# Side-chain substitutions in a minibinder against a DJ-1/PfpI protein

The target is a DJ-1/PfpI domain-containing protein from Eubacteriales.

Target sequence: MVYIFHVDGYEDTEMIAPLDMLTRAGIPVTRVGVTGKTITSKMGMTIEADILPEQLDLSDCEMIFLPGGPGTKNYYDKPVIDKAIAYCVAHDCYIAAICAAPSVLAAKGVLEGKNAVCHFSVNDKMAGATVRDELVCVDGKIITGCGAAASIELGLTMVELLRGKEAADRVRHGIGYHG

Starting binder sequence: EKDVVLHALIPAEVVPRVYDFAERLLRENGLEVTDGSKMRRLDAIIIPYRDPEAPPGYMIISVVVYVKDEALRERIGRELREFADRVSREYEGR

Backbone model:
Amino acid sequence: MVYIFHVDGYEDTEMIAPLDMLTRAGIPVTRVGVTGKTITSKMGMTIEADILPEQLDLSDCEMIFLPGGPGTKNYYDKPVIDKAIAYCVAHDCYIAAICAAPSVLAAKGVLEGKNAVCHFSVNDKMAGATVRDELVCVDGKIITGCGAAASIELGLTMVELLRGKEAADRVRHGIGYHG
Amino acid sequence: EKDVVLHALIPAEVVPRVYDFAERLLRENGLEVTDGSKMRRLDAIIIPYRDPEAPPGYMIISVVVYVKDEALRERIGRELREFADRVSREYEGR
């Protein structure tokens, strides 16, 4: 199971593209409504989350994912985020974040000694990390994307890490990549 | 949620004292505490961090306990909150 965390103001492309790649690969996804059951994106679109924080059971977790966007501030002061991070550290699950959201991981000590990428607007908020110049960065169980432009590659990377290169290649072909 | 036994906004200067108290309390109750660098099964984690929306000079400290014993988690949470509140008031009253 991949748990995608939703906050009001999340970046639409950064949430939807990885969800699409994971879904095409048959990887189960649960959407957690951090700011409530109905979540409003950066673009003003609304979705209904699958669960609220009090319903979160991470026993089947393979990965957690934090989309970025102007709503990234809404990941702070949220016990469910601390619970999810703590679980992944303790159980060796993947932790993925994109755009401004990697700075949340940095603030919580998750990026200490790691290579990571982020949106250029939070370059100075990447405590403990070596910030790289690439679309997607994988360092052990930490996966980061630099911004909306990295969203499809991030999703394909998630598929590869969870189900292997062949599964990721099938999804890449199915979405119309020309190679 | 119930696994998060402490989630408190406290003065940054007292964070080391609350951290040390939490670590000792957890260990005294037979719980292993991770420092976040060890990728193995552990019982608890302590997460101090800065919230950009918080007042200057304040940090959040979270303590997450994975064990199923609800009564233990509640007692640990009560003791942590009492200590964190006390040391914060002492500092703020200086």

All structures and effects on binding are a prediction model's estimates, and none has been measured.

## The binder strand facing target K108

Step 1 substitutes I47→R in the binder, and the predicted effect is strongly unfavorable for binding. I47 sits on the binder's second strand and rests against target K108, whereas the arginine variant cannot be placed reliably on the target. Lysine offers a hydrocarbon stem but ends in a positive charge, so arginine may trade a nonpolar contact for repulsion. The starting design remains the running best.

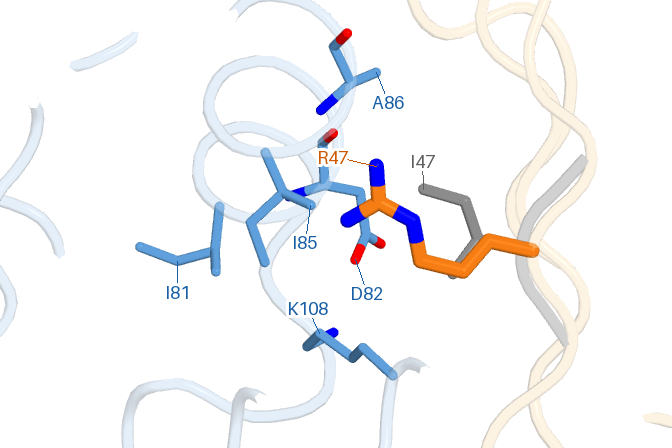
I47→R, overlaid on the earlier pose near target D82, I85, A86 and K108, with the old side chain in gray, the new one in orange and target residues in blue. Dashes in these pictures mark polar contacts in a single prediction; a bond that most other predictions lack is treated as absent in the text.

After I47→Y in step 2, the binder is predicted to bind far more loosely. Again no dependable complex emerges. Tyrosine is uncharged, so repulsion cannot account for both results at this position. A likelier common cause is that the space beside target K108 suits a compact nonpolar group better than a long side chain with a polar tip. I47 stays.

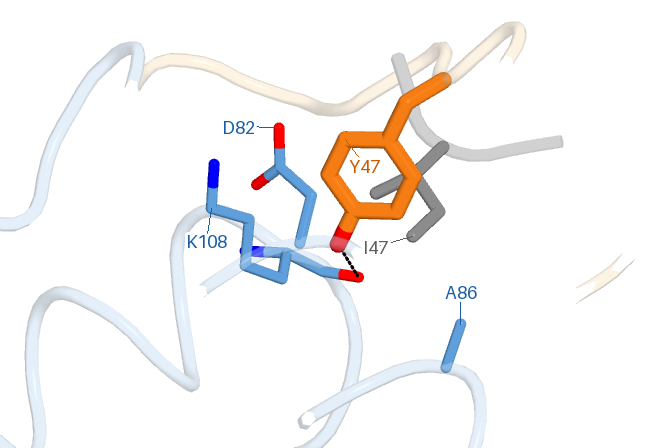
I47→Y beside target D82, A86 and K108.

## The N-terminus and contacts along the target helix

With E1→Y + M39→N + S62→Y in step 3, modelled binding falls sharply. In the running best, the terminal E1 forms a salt bridge with target K83, the loop residue M39 touches target V89, and S62 on the third strand hydrogen-bonds to target D82. All three partners belong to one helix. The variant has no trustworthy binding geometry. A large ring in place of the small serine could crowd the helix, but the three effects cannot be separated, and the set is dropped.

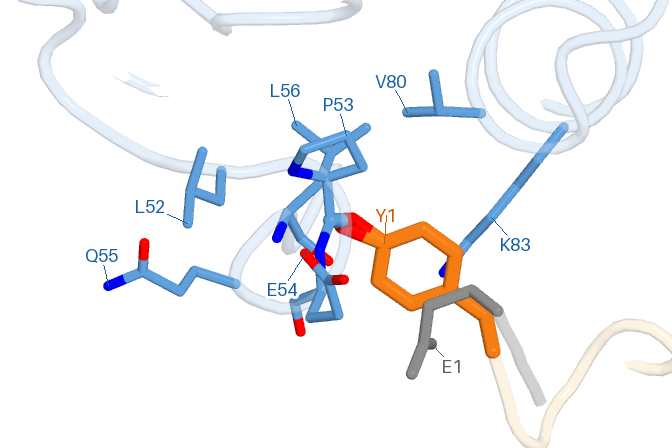
E1→Y among target P53, E54, V80 and K83.

Step 4 combines E1→M + R41→P + Y66→F, and the computed effect is strongly favorable. M1 gives up the salt bridge but lies against target P79, V80 and K83. The loop residue F66, lacking a hydroxyl, loses a hydrogen bond to the backbone of target A86, yet its contacts extend from target A86 and A90 to include target Y87 and H91. Loop position 41 only grazes target A90, before and after. Elsewhere, M39 reaches target K141, and Y49 loses its hydrogen bond to target K108.

Broader nonpolar packing plausibly outweighs the lost polar bonds, although no single substitution can take the credit. All three enter the running best.

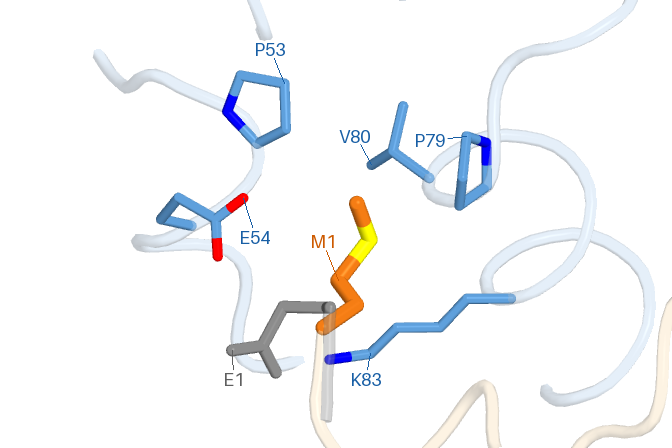
E1→M with target P53, P79, V80 and K83.

After M1→H in step 5, the binder is expected to bind about as before. Histidine keeps the contacts with target P79 and V80 and exchanges target K83 for target P53. This suggests that either a ring or a flexible chain can cover the patch. The running best keeps M1.

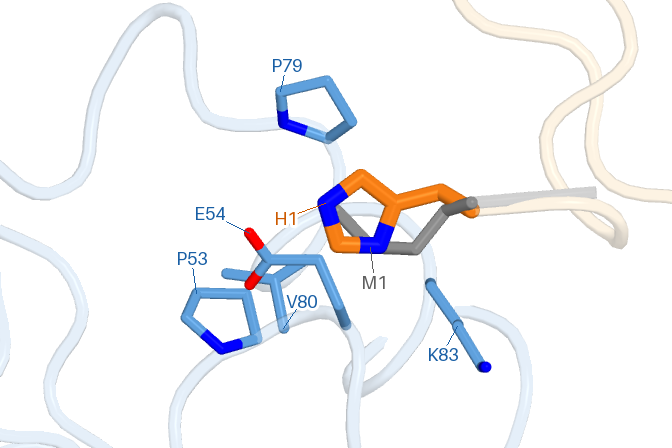
M1→H with target P53, P79, V80 and K83.

## Binder loops beside target Y76 and V110

With P52→R in step 6, predicted binding drops steeply. P52, in the loop after the second strand, lies against target Y76, a common pairing of proline with an aromatic ring. The arginine variant finds no convincing position on the target. It may lose both that fit and the rigidity that proline gives a loop, and P52 is retained.

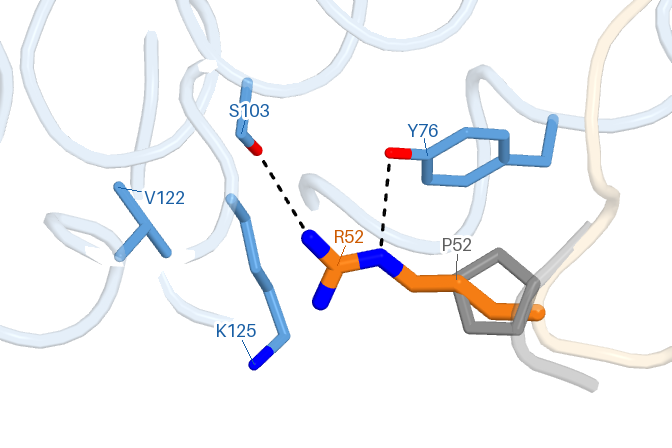
P52→R near target Y76, S103, V122 and K125.

Step 7 makes G36→P, with a predicted effect that is favorable for binding. The loop glycine only brushes target V89, G109 and V110, whereas proline settles against target K108 and V110. Nearby, M39 gains a contact with target C88. The ring supplies nonpolar surface where there was no side chain, and it probably also limits the loop's motion. P36 is carried forward.

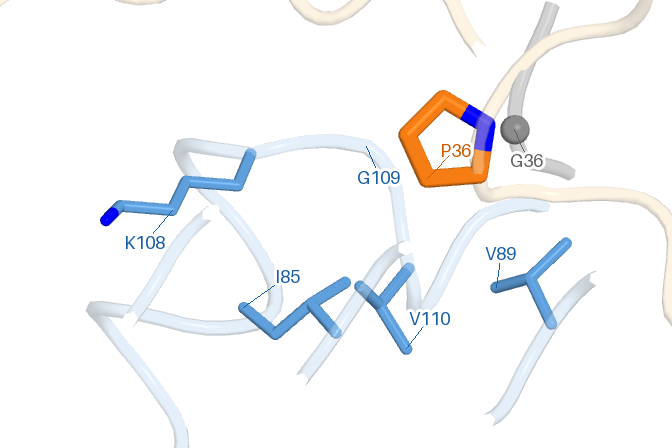
G36→P beside target V89, K108, G109 and V110.

## The binder's sheet and adjoining loops

After V4→L + P41→R + V64→F in step 8, the binder is predicted to bind much more weakly. V4, near the N-terminus, touches target P79 and K83, but L4 holds no consistent contact, and neither does R41. On the third strand, V64 meets target K83 and A86, while F64 keeps only the lysine. The salt bridge from D3 to target K83 also disappears, along with the packing of M1 against target P53 and of H7 against target D77. The larger side chains may displace the binder's N-terminal region. None is kept.

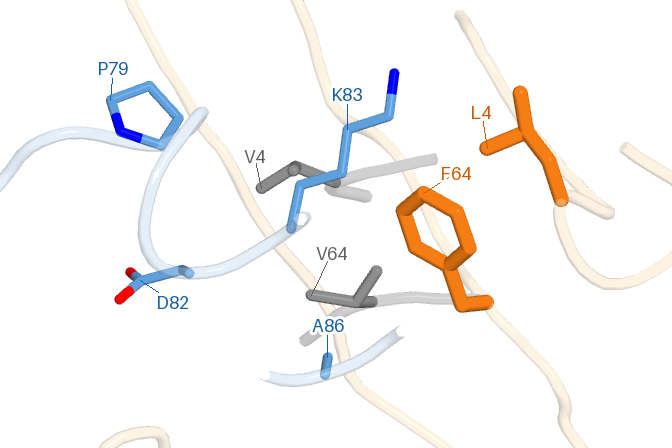
V64→F and V4→L with target P79, D82, K83 and A86.

With I45→T + E53→D + V64→I in step 9, computed binding goes down markedly. I45 on the second strand spans target A86 and V89, but the smaller, more polar threonine reaches only the alanine. Shortening the loop residue E53 removes its salt bridge with target K73. I64 adds a contact with target D82, while M1 loses target P53 and V4 loses target K83. Even conservative substitutions can evidently disturb a close fit, though the share of each is unknown. The running best is unchanged.

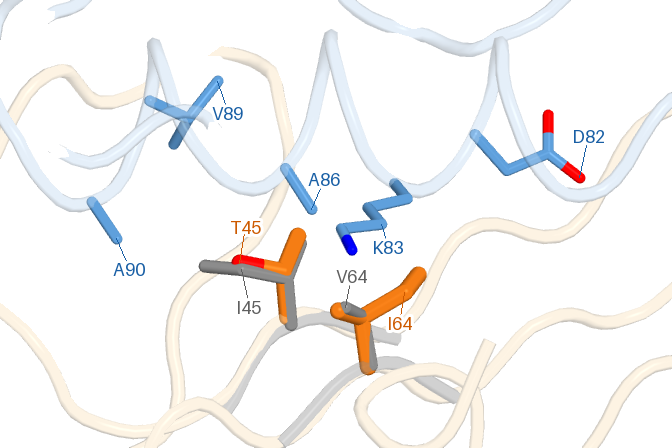
V64→I and I45→T along target D82, K83, A86 and V89.

Step 10 introduces M39→Y + I45→M + Y49→W, and the modelled effect is highly unfavorable. Beforehand, M39 fits among target C88, V89, D92 and K141, and I45 lies on the helix. Y49 on the second strand touches target Y76, D82 and K108, and hydrogen-bonds to target D82 and the backbone of target D77. The variant's placement is too uncertain to assign new contacts. Loss of the Y49 hydroxyl and a rigid ring at position 39 are both possible causes. All three substitutions are discarded.

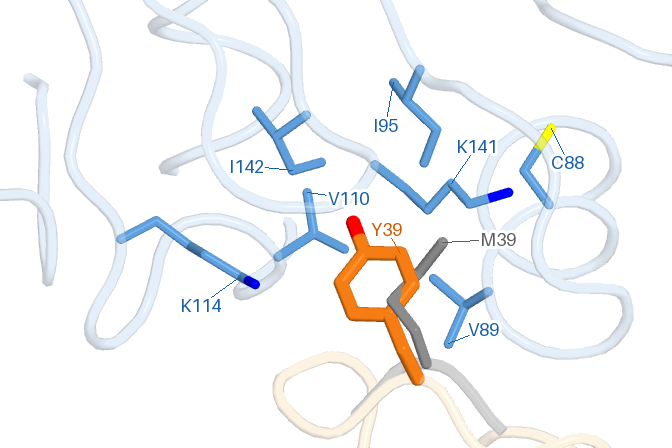
M39→Y among target C88, V89, V110 and K141.

## Binder loops at the end of the target helix

After F66→R in step 11, the binder is expected to bind far less tightly. F66 covers target A86, Y87, A90 and H91, and with arginine there is no well-defined complex. A surface of alanine methyl groups and aromatic rings presumably suits a phenyl ring better than a flexible, charged side chain. F66 stays.

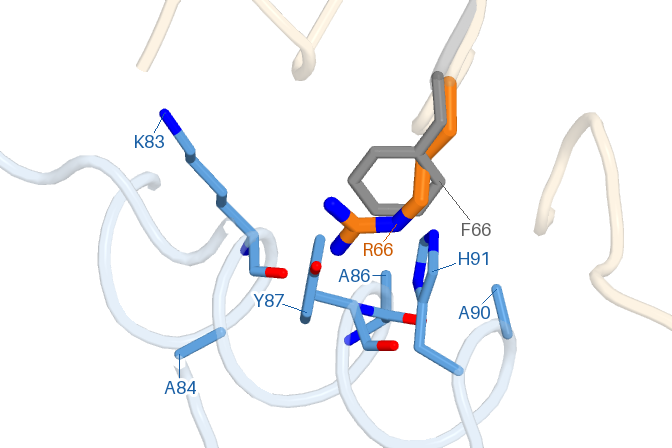
F66→R, overlaid on the earlier pose near target A86, Y87, A90 and H91.

With R40→I in step 12, predicted binding declines greatly. Both residues make the same backbone-to-backbone hydrogen bond with target V89, so the contacts do not explain the result. The running best retains R40.

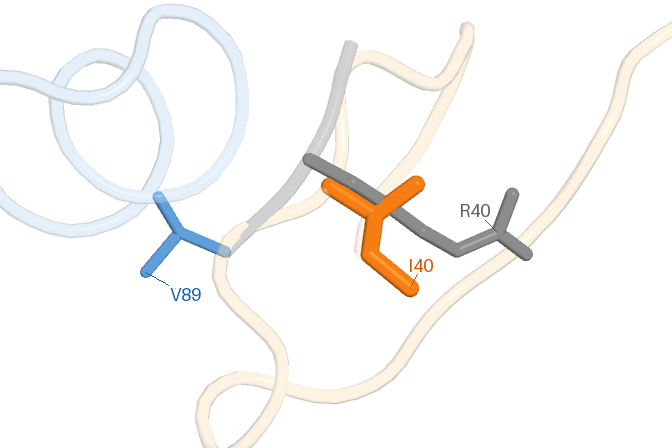
R40→I beside target V89.

Step 13 makes L42→A, and the computed effect is favorable. Either side chain only skims target A90, and the differences appear elsewhere. M1 gains a backbone hydrogen bond to target E54, P36 meets target G109, and the backbone of S37 hydrogen-bonds to that of target G109. In exchange, M39 loses target C88, I45 loses target V89, and Y49 loses its bond to the backbone of target D77. The smaller residue may let the binder seat itself a little differently. A42 joins the running best.

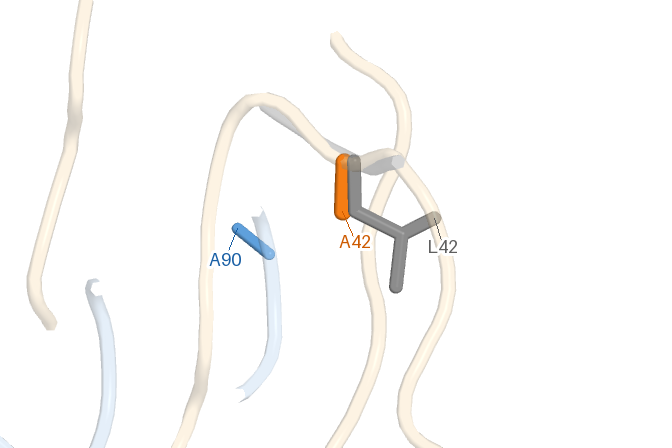
L42→A beside target A90.

## The first strand and target D77 and D82

After H7→M in step 14, the binder is predicted to bind much as it did. H7 on the first strand hydrogen-bonds to target D77 and D82 and rests against target D77 and P79. Methionine forfeits those bonds but lies along target D77, K78, P79 and D82. Y49 regains its bond to the backbone of target D77, F66 reaches target K83, and P36 loses target G109. The gains appear to offset the losses, and H7 is kept.

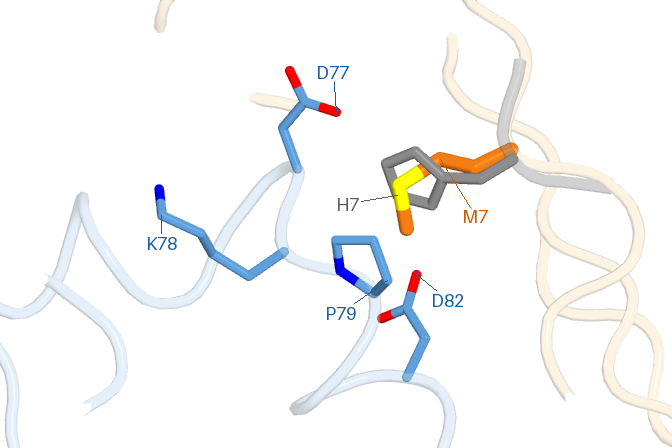
H7→M with target D77, K78, P79 and D82.

With D3→N + H7→E + R40→P in step 15, modelled binding falls a long way. No reliable arrangement is found, so any explanation rests on the old contacts. Asparagine lacks the charge that pairs D3 with target K83. Glutamate brings a negative charge toward target D77 and D82. Proline has no amide hydrogen and constrains the backbone, which could disrupt the bond from position 40 to target V89. Any of these may contribute, and none is adopted.

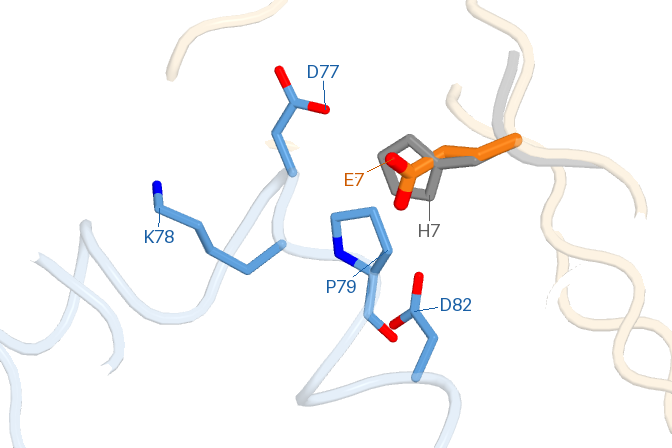
H7→E, overlaid on the earlier pose near target D77, K78, P79 and D82.

## The interface as a whole

The best design overall is that of step 13. It carries E1→M + G36→P + R41→P + L42→A + Y66→F and is predicted to bind far better than the start.

Final binder sequence: MKDVVLHALIPAEVVPRVYDFAERLLRENGLEVTDPSKMRPADAIIIPYRDPEAPPGYMIISVVVFVKDEALRERIGRELREFADRVSREYEGR

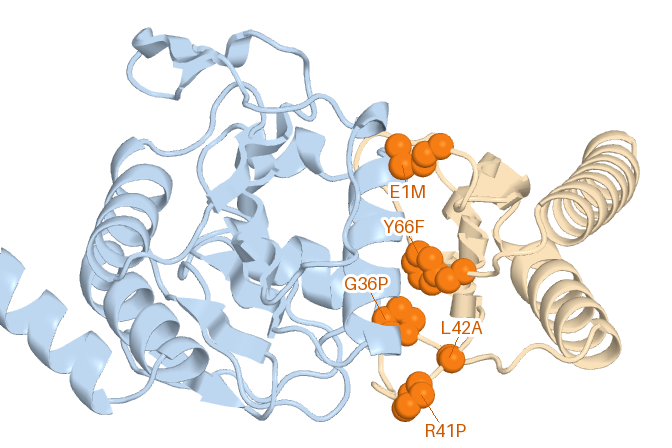
The final complex, with the target in pale blue, the binder in pale orange and the side chains that differ from the start as orange spheres.

The predictions favor a binder that covers both ends of the target helix running from P79 to H91. Methionine or histidine at binder position 1 suits target P79 and V80, and phenylalanine at 66 suits target A86 and Y87. Between them, the best design uses the compact V4, I45, I47 and V64. It meets the target's charges with hydrogen bonds from H7, Y49 and S62 to target D82 and a salt bridge from D3 to target K83, although methionine serves about equally well at position 7.

In the binder's loops, the predictions favor proline at 36 against target K108 and V110, proline at 52 against target Y76, arginine at 40 and a small residue at 42. They argue against arginine at 47, 52 or 66, tyrosine at 47 and isoleucine at 40. Larger side chains at 4, 49, 62 or 64 and an acid at 7 also call for caution, though that evidence comes only from combined substitutions.